# Substitutions in a minibinder against a VRR-NUC domain-containing protein

The target is a VRR-NUC domain-containing protein.

Target sequence: MATKEGRVQKYAKERFEALGGLVRKLSYEGRSGAPDLLVILPRGVIWFVEVKKDENTKPDPHQLREHERFRKRGANVFVVGSFKQVDKLIEHYYI

Starting binder sequence: QENESDKDYNAEFTTEQALAIYAIVQEARRDRKKGLKIAKKLAKKSKDPEFARLLRQFIRIFFQ

Folding the sequences together gives this model.
């Protein structure tokens, strides 16, 4: 059964792949709070994307802490909770 | 219903693997040849066959 979060994640995957991207899920095995997706886009762009069920769902504190560890290494970490936010991410940060 | 894209998507990377790919891309921005060498070495050394396969796919697409 598809969840609201699962639908957003699938939409994000499909949009990123349409740009020529490679999308991979990140497993929990290493560290709790890691973003959901690794996204590798043309022109050497790499995003880490956390997917939420809606625009009002915020990352948990342990996710925020782990996202910050990624950002301190220079990684782009984005949070999306709707198809619209996925579209805006692409429009504002890739194009 | 699974196609090649769905197979690759459902093959999960560990955080360590993802950060290694990130580091490879950052090095390739500085020195493309060095980044490629690191990526090829990682693919050859990996004991995770699925990761090695996906990393070789990444190399083919990202570096050429």
């Amino acid at each position: 059964m598809a969840t609201k979060e699962g639908r957003v994640q699938k939409y994000a995957k499909e949009r990123f792949e349409a740009l020529g991207g490679l999308v991979r899920k990140l497993s929990y095995e290493g560290r709790s709070g890691a973003p959901d997706l690794l996204v590798i886009l043309p022109r050497g762009v790499i995003w880490f994307v956390e997917v939420k069920k809606d625009e009002n769902t915020k990352p948990d504190p342990h996710q925020l802490r782990e996202h910050e560890r990624f950002r301190k290494r220079g990684a782009n970490v984005f949070v999306v909770g709707s198809f619209k936010q996925v579209d805006k991410l692409i429009e504002h940060y890739y194009i | 219903q699974e196609n090649e894209s769905d197979k690759d998507y459902n093959a999960e990377f560990t955080t360590e693997q993802a950060l290694a790919i990130y580091a490879i891309v950052q090095e390739a921005r500085r020195d493309r040849k060095k980044g490629l060498k690191i990526a090829k070495k990682l693919a050859k050394k990996s004991k995770d066959p699925e990761f090695a396969r996906l990393l070789r796919q990444f190399i083919r697409i990202f570096f050429q």

All structures and effects on binding described here are predicted by computation, and none has been measured.

## Trial 1

Q: What happens when Tyr22 to Pro and Arg29 to Lys are made in helix 2 of the starting binder?

A: The modelled interface improves greatly, and this variant becomes the working design. The starting binder cannot be placed reliably on the target, whereas Pro22 now rests against target Ile46 and Phe48. Lys29 makes no lasting contact. A compact ring may suit this hydrophobic surface better than bulky tyrosine, although neither substitution is tested alone.

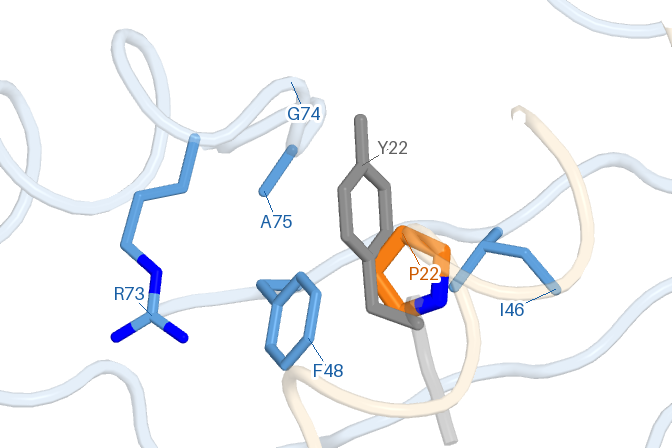
Tyr22 to Pro, with the old side chain gray, the new one orange, and target Ile46, Phe48, Arg73, Gly74 and Ala75 blue. Only one of the repeated predictions is pictured each time, with dashes for its possible hydrogen bonds; the text counts only contacts that most of the models share.

## Trial 2

Q: How does the working design respond to Asn10 to Gln in helix 1 and Phe58 to Ile in helix 4?

A: The pair is predicted to destabilize the complex severely and is dropped. Asn10 hydrogen-bonds to target Lys25, which the longer Gln10 only grazes. Ile58 still meets target Ile40, as Phe58 does, but contacts disappear elsewhere: binder Asp8 with target Arg24, binder Leu19 with target Phe48, and binder Leu54 with target Leu22. Either substitution could be loosening the wider fit.

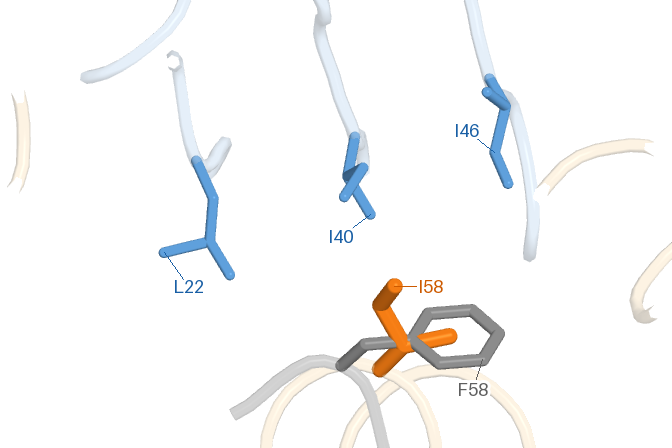
Phe58 to Ile beside target Leu22, Ile40 and Ile46.

## Trial 3

Q: What follows from Glu4 to Asp and Phe13 to Ile, both in binder loops?

A: The modelled interface improves, and both substitutions are carried forward. Position 4 has no persistent target contact in either form. Ile13 preserves phenylalanine's packing against target Arg24 and its backbone hydrogen bonds with target Lys25 and Ser27, and it also reaches target Leu26. That added hydrophobic contact is the likelier source of the gain.

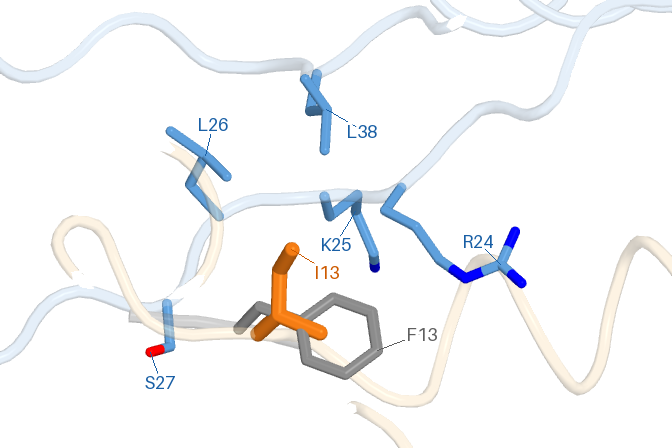
Phe13 to Ile among target Arg24, Lys25, Leu26, Ser27 and Leu38.

## Trial 4

Q: What is the effect of Ser5 to Glu in helix 1 together with Leu54 to Ala in helix 4?

A: The modelled interface deteriorates sharply, so neither is kept. Ser5 hydrogen-bonds to target Lys13 and Glu17, while Glu5 puts a negative charge near that same glutamate. Leu54 lies against target Leu22, Arg24 and Ile40, while Ala54 scarcely reaches the arginine. Binder Tyr9 and Ile61 also lose packing. Charge repulsion and lost hydrophobic bulk may both contribute.

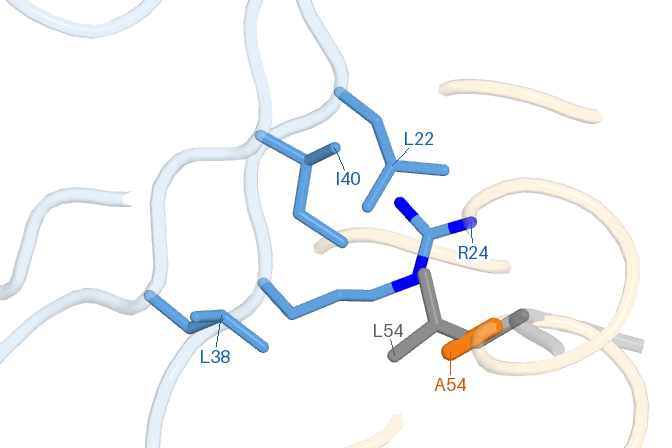
Leu54 to Ala facing target Leu22, Arg24, Leu38 and Ile40.

## Trial 5

Q: How does the binder fare with Asp6 to Glu in helix 1 and Val25 to Asp in helix 2?

A: Predicted stability is about the same, and the working design stands. Glu6 lacks the salt bridge that Asp6 makes with target Lys13, while Asp25 touches target Ile46 as valine does. The binder shifts, giving up some helix 1 contacts but forming backbone hydrogen bonds from its Tyr9 and Ala11 to target Lys25. These gains may offset the losses.

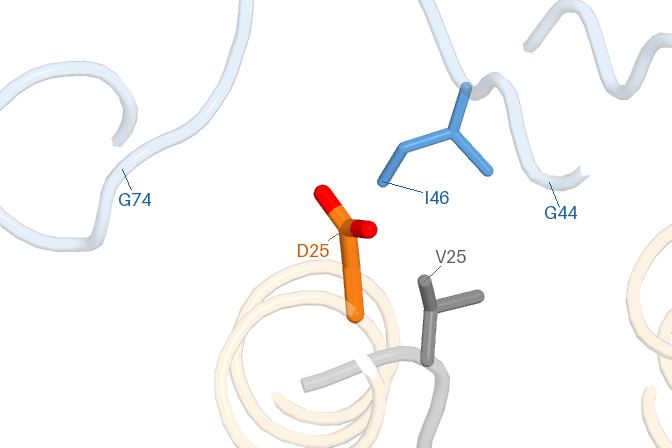
Val25 to Asp near target Gly44, Ile46 and Gly74.

## Trial 6

Q: Helix 2 receives Leu19 to Phe and Ile21 to Val. What results?

A: A large destabilization is predicted, and the pair is set aside. Leu19 fits against target Phe48, Phe70 and Arg73, and Phe19 exchanges the Phe48 contact for target Arg69. The shorter Val21 retains target Ile46 but loses Ile40. Salt bridges from binder Glu12 to target Lys25 and from binder Glu16 to target Arg73 also break. Both substitutions preserve hydrophobicity, which suggests that shape matters here too.

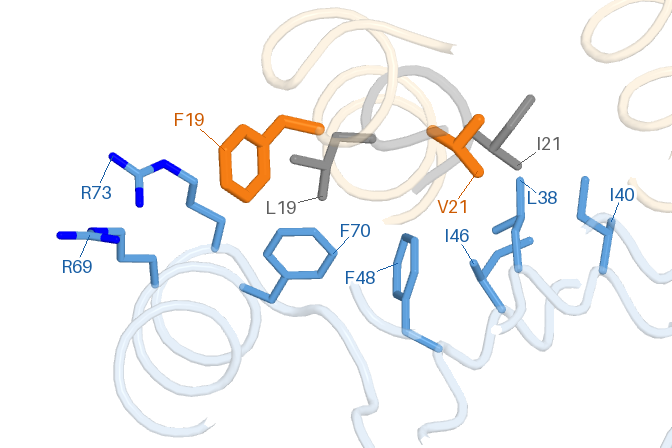
Leu19 to Phe and Ile21 to Val with target Ile40, Ile46, Phe48, Arg69, Phe70 and Arg73.

## Trial 7

Q: What do Asp8 to Glu in helix 1 and Thr14 to Gln in the following loop do?

A: They leave the modelled interface about as good as before and are not adopted. Glu8 reproduces aspartate's packing and salt bridge with target Arg24, so either acid seems to serve. Position 14 only skims the target around Ser27 and Glu29 in both forms. Binder Thr15 gains a hydrogen bond to the backbone of target Ser27, while binder Ala18 parts from target Leu38.

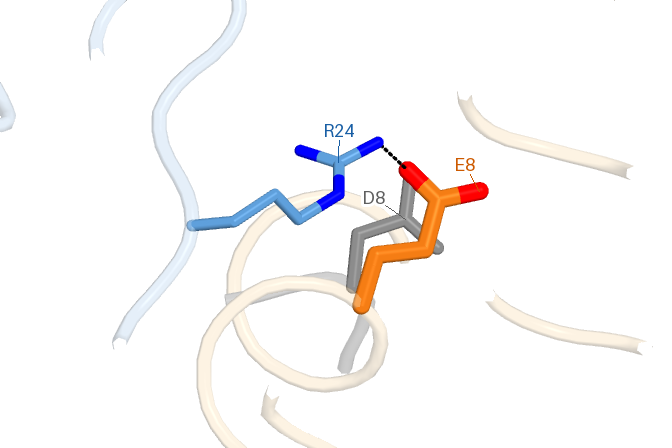
Asp8 to Glu next to target Arg24.

## Trial 8

Q: What happens when helix 2 carries Ala18 to Met and Ile21 to Val?

A: The modelled interface deteriorates drastically, and the variant is discarded. In the working design, Ala18 nestles against target Leu26, Leu38 and Phe48, and Ile21 against target Ile40 and Ile46. The variant has no dependable placement, so its contacts cannot be read. Methionine may overfill alanine's space, but Val21 also appears in the large setback of trial 6 and could be responsible.

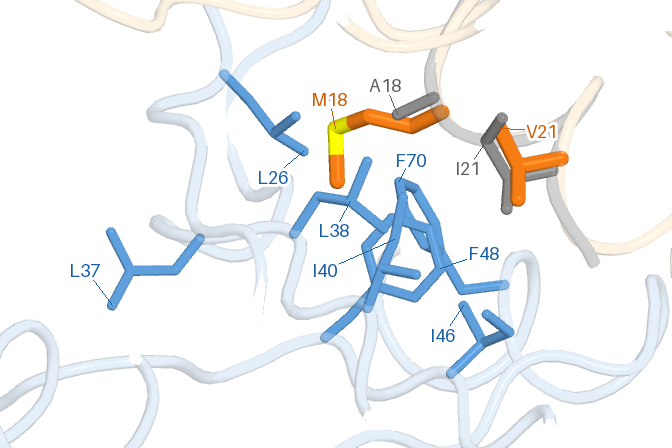
Ala18 to Met and Ile21 to Val, overlaid on the working design's pose, with target Leu26, Leu38, Ile40, Ile46 and Phe48.

## Trial 9

Q: How do Leu19 to Gln in helix 2 and Phe62 to His in helix 4 affect the complex?

A: They are predicted to destabilize it strongly and are not retained. Gln19 keeps target Arg73 but loses leucine's contacts with target Phe48 and Phe70. His62 hydrogen-bonds to the backbone of target Gly44, where Phe62 supplies packing. Binder Glu16 loses its salt bridge, and binder Leu54 leaves target Ile40. A polar amide plausibly suits the aromatic patch poorly, though histidine may share the blame.

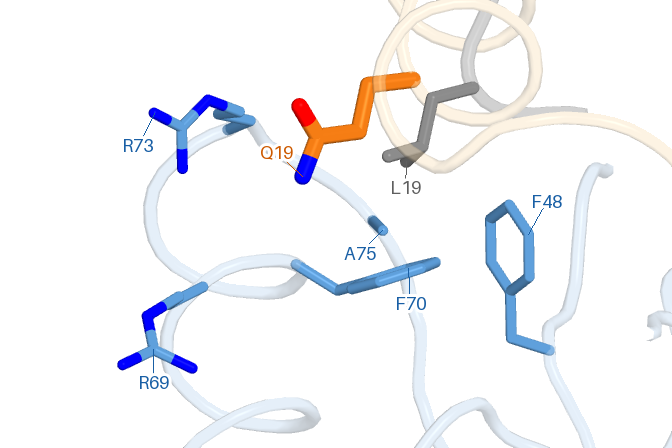
Leu19 to Gln beside target Phe48, Arg69, Phe70, Arg73 and Ala75.

## Trial 10

Q: What comes of pairing Asp6 to Glu with Phe58 to Met?

A: The modelled interface deteriorates, leaving the working design in place. Glu6 preserves the salt bridge with target Lys13, and Met58 still touches target Ile40, so the direct contacts explain little. Elsewhere, binder Arg53 approaches the similarly charged target Arg24, and binder Ala18 loses target Leu38. Since Glu6 is tolerated in trial 5, suspicion falls on replacing the aromatic ring.

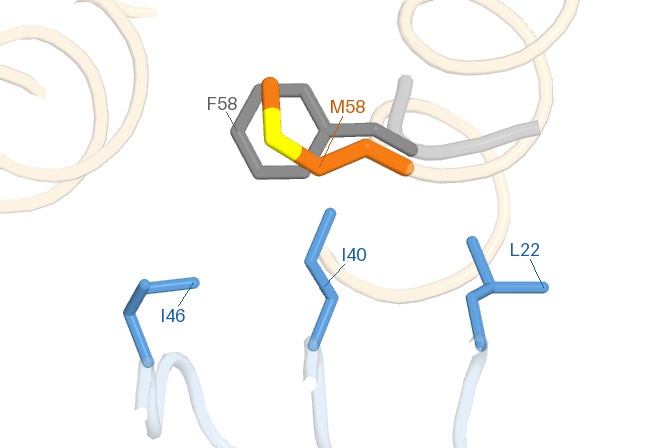
Phe58 to Met near target Leu22, Ile40 and Ile46.

## Trial 11

Q: What is the outcome of Ile13 to Tyr in the loop and Ala23 to Ser in helix 2?

A: The complex is predicted to be destabilized, and neither substitution goes forward. Tyr13 keeps the backbone hydrogen bonds and adds a hydrogen bond to target Arg24, but gives up target Leu26. Position 23 has no stable contact either way, while binder Ala18 and Leu54 lose some packing. Both aromatic residues tried at position 13 miss target Leu26, suggesting that isoleucine's branched shape fits better.

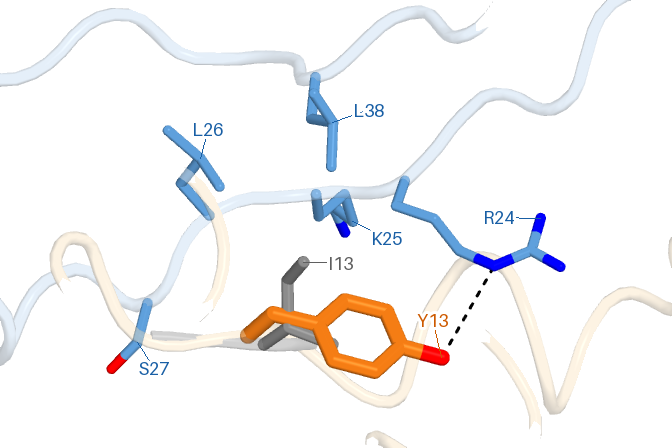
Ile13 to Tyr among target Arg24, Lys25, Leu26, Ser27 and Leu38.

## Trial 12

Q: How does Asp6 to Glu combined with Leu19 to Met compare with the working design?

A: The prediction is essentially unchanged, so the pair is not taken up. Glu6 maintains the salt bridge with target Lys13. Met19 covers target Phe48, Phe70 and Arg73 as leucine does, and extends to target Ala75. Unlike phenylalanine or glutamine, this flexible hydrophobic chain preserves all of leucine's partners, which may explain why it is tolerated.

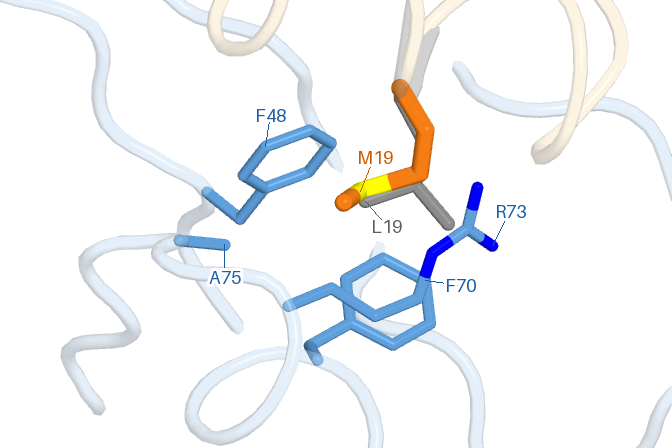
Leu19 to Met facing target Phe48, Phe70, Arg73 and Ala75.

## Trial 13

Q: What do Ser5 to Gln in helix 1 and Gln57 to Glu in helix 4 bring?

A: The modelled interface deteriorates, and both are dropped. Gln5 lacks serine's hydrogen bonds to target Lys13 and Glu17. Glu57 stays against target Leu22 but loses glutamine's hydrogen bond to target Arg24, forming no salt bridge despite its charge. The salt bridges of binder Asp6 and Asp8 vanish too, so a weakened polar network is a plausible cause.

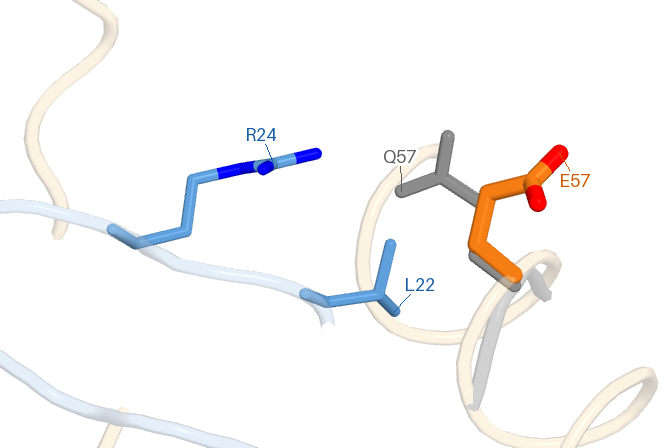
Gln57 to Glu beside target Leu22 and Arg24.

## Trial 14

Q: Helix 4 takes Leu54 to Asp and Ile61 to Gly. How does the complex respond?

A: It is predicted to be heavily destabilized, and the variant is rejected. Leu54 normally covers target Leu22, Arg24 and Ile40, and binder Ile61 also leans on target Leu22. After the substitutions, no reliable binding arrangement emerges. Aspartate brings charge to a largely hydrophobic patch, while glycine removes a side chain and tends to weaken helices. Either could undo this part of the interface.

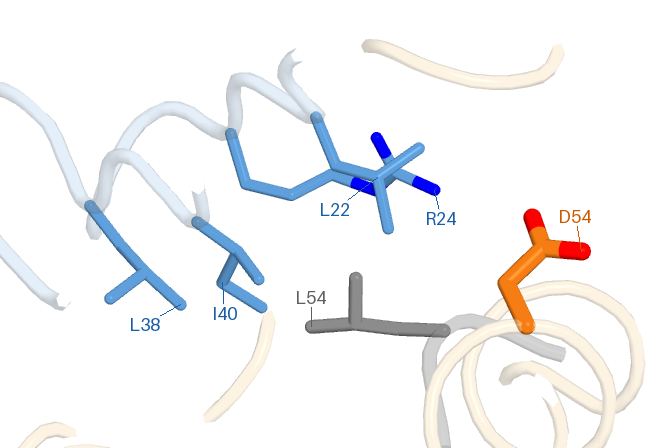
Leu54 to Asp, overlaid on the working design's pose, with target Leu22, Arg24, Leu38 and Ile40.

## Trial 15

Q: What happens with Glu12 to Met in the loop and Gln57 to Asn in helix 4?

A: The modelled interface deteriorates markedly, so the working design stays. Met12 lies against target Ser27 and Glu29, abandoning glutamate's packing and salt bridge with target Lys25. The shorter Asn57 retains target Leu22 but not the hydrogen bond to target Arg24. Binder Asp6 and Asp8 also lose their salt bridges, and new backbone hydrogen bonds nearby apparently fail to compensate.

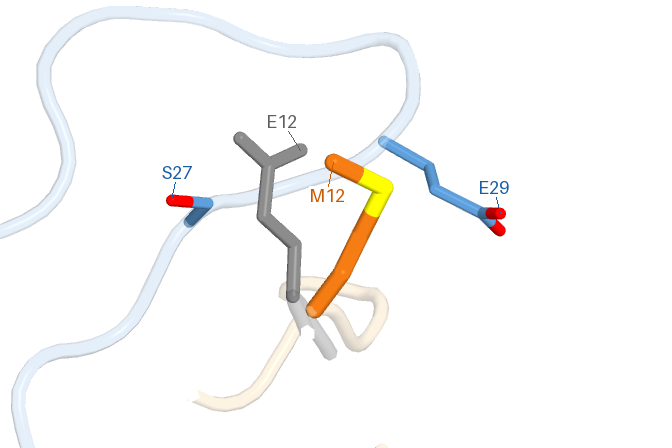
Glu12 to Met near target Ser27 and Glu29, with the earlier binder overlaid on the new pose.

## Trial 16

Q: What is the effect of Thr15 to Pro and Pro22 to Asn, both in helix 2?

A: They are predicted to stabilize the complex, and both enter the working design. Thr15 touches target Phe70, whereas Pro15 settles against target Leu26, Arg31 and Ala34. Asn22 keeps target Phe48, trades Ile46 for Ala75, and hydrogen-bonds to the backbone of target Arg73. Binder Ile13 gains target Leu38, although binder Asp8 and Glu16 lose salt bridges. Proline generally suits the start of a helix better than its middle, so helix geometry may help alongside the new contacts, but the credit cannot be divided.

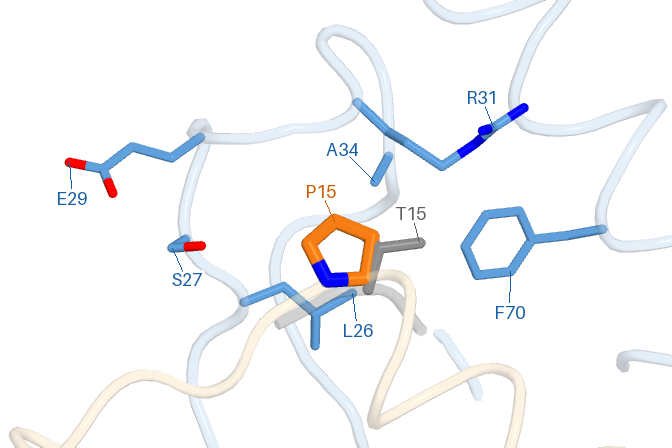
Thr15 to Pro among target Leu26, Ser27, Glu29, Arg31, Ala34 and Phe70.

## Trial 17

Q: How do Thr14 to Pro in the loop and Gln26 to Leu in helix 2 turn out?

A: The modelled interface holds about level, and neither is adopted. Position 14 only brushes target Ser27 before and after. Leu26 remains against target Gly74 but cannot make glutamine's hydrogen bond to its backbone. Binder Ile13 loses target Leu38, and binder Pro15 exchanges target Leu26 for Ser27. The contacts do not show why these losses cost so little.

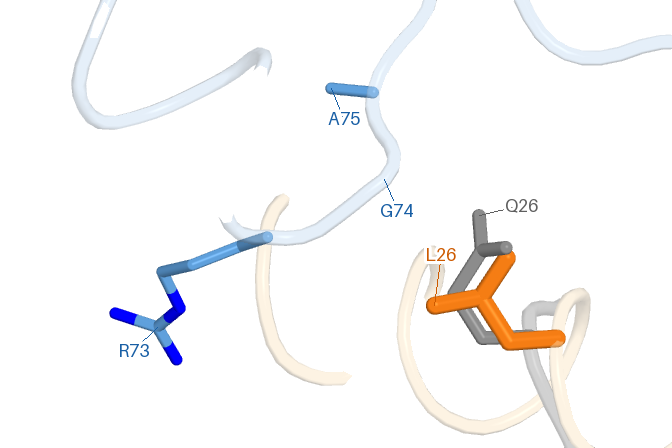
Gln26 to Leu beside target Arg73, Gly74 and Ala75.

## The resulting design

The best design is that of trial 16, whose modelled interface is greatly improved over the start and is predicted with confidence. It carries Glu4 to Asp, Phe13 to Ile, Thr15 to Pro, Tyr22 to Asn (by way of proline) and Arg29 to Lys.

Final binder sequence: QENDSDKDYNAEITPEQALAINAIVQEAKRDRKKGLKIAKKLAKKSKDPEFARLLRQFIRIFFQ

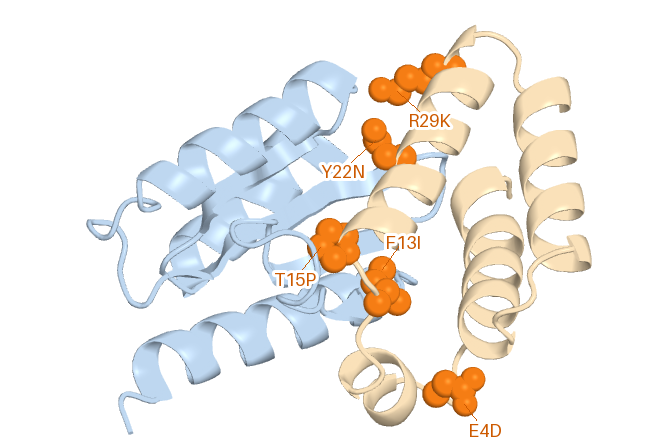
The whole final complex, with the target pale blue, the binder pale orange, and side chains that differ from the start as orange spheres.

## What this target wants from a binder

The predictions favor closely fitted hydrophobic side chains over the target's strands, although the paired substitutions make each positional preference an inference. In the binder's loop, they favor isoleucine at 13, whose backbone pairs with target Lys25 and Ser27 while its side chain reaches target Leu26. In helix 2, they favor proline at 15 together with asparagine at 22, small alanine at 18, isoleucine over valine at 21, and leucine or methionine at 19 against target Phe70 and Arg73. In helix 4, Leu54, Phe58 and Ile61 supply the bulk that covers target Leu22, Arg24 and Ile40.

Around this core, binder Tyr9 lies across target Gln9, Lys13, Val23, Lys25 and Leu37, with no alternative tested. The predictions favor serine at 5 and accept either acid at 6 and 8. They also favor keeping Glu12 and Gln57, though the final model shows only packing for these residues. Binder positions 14, 25 and 26 tolerate the replacements tried.

The changes to avoid, as predicted, are shrinking or charging helix 4's hydrophobic face, enlarging position 18, placing an aromatic ring at 13 or 19 or a polar side chain at 19, and setting an acid beside target Glu17.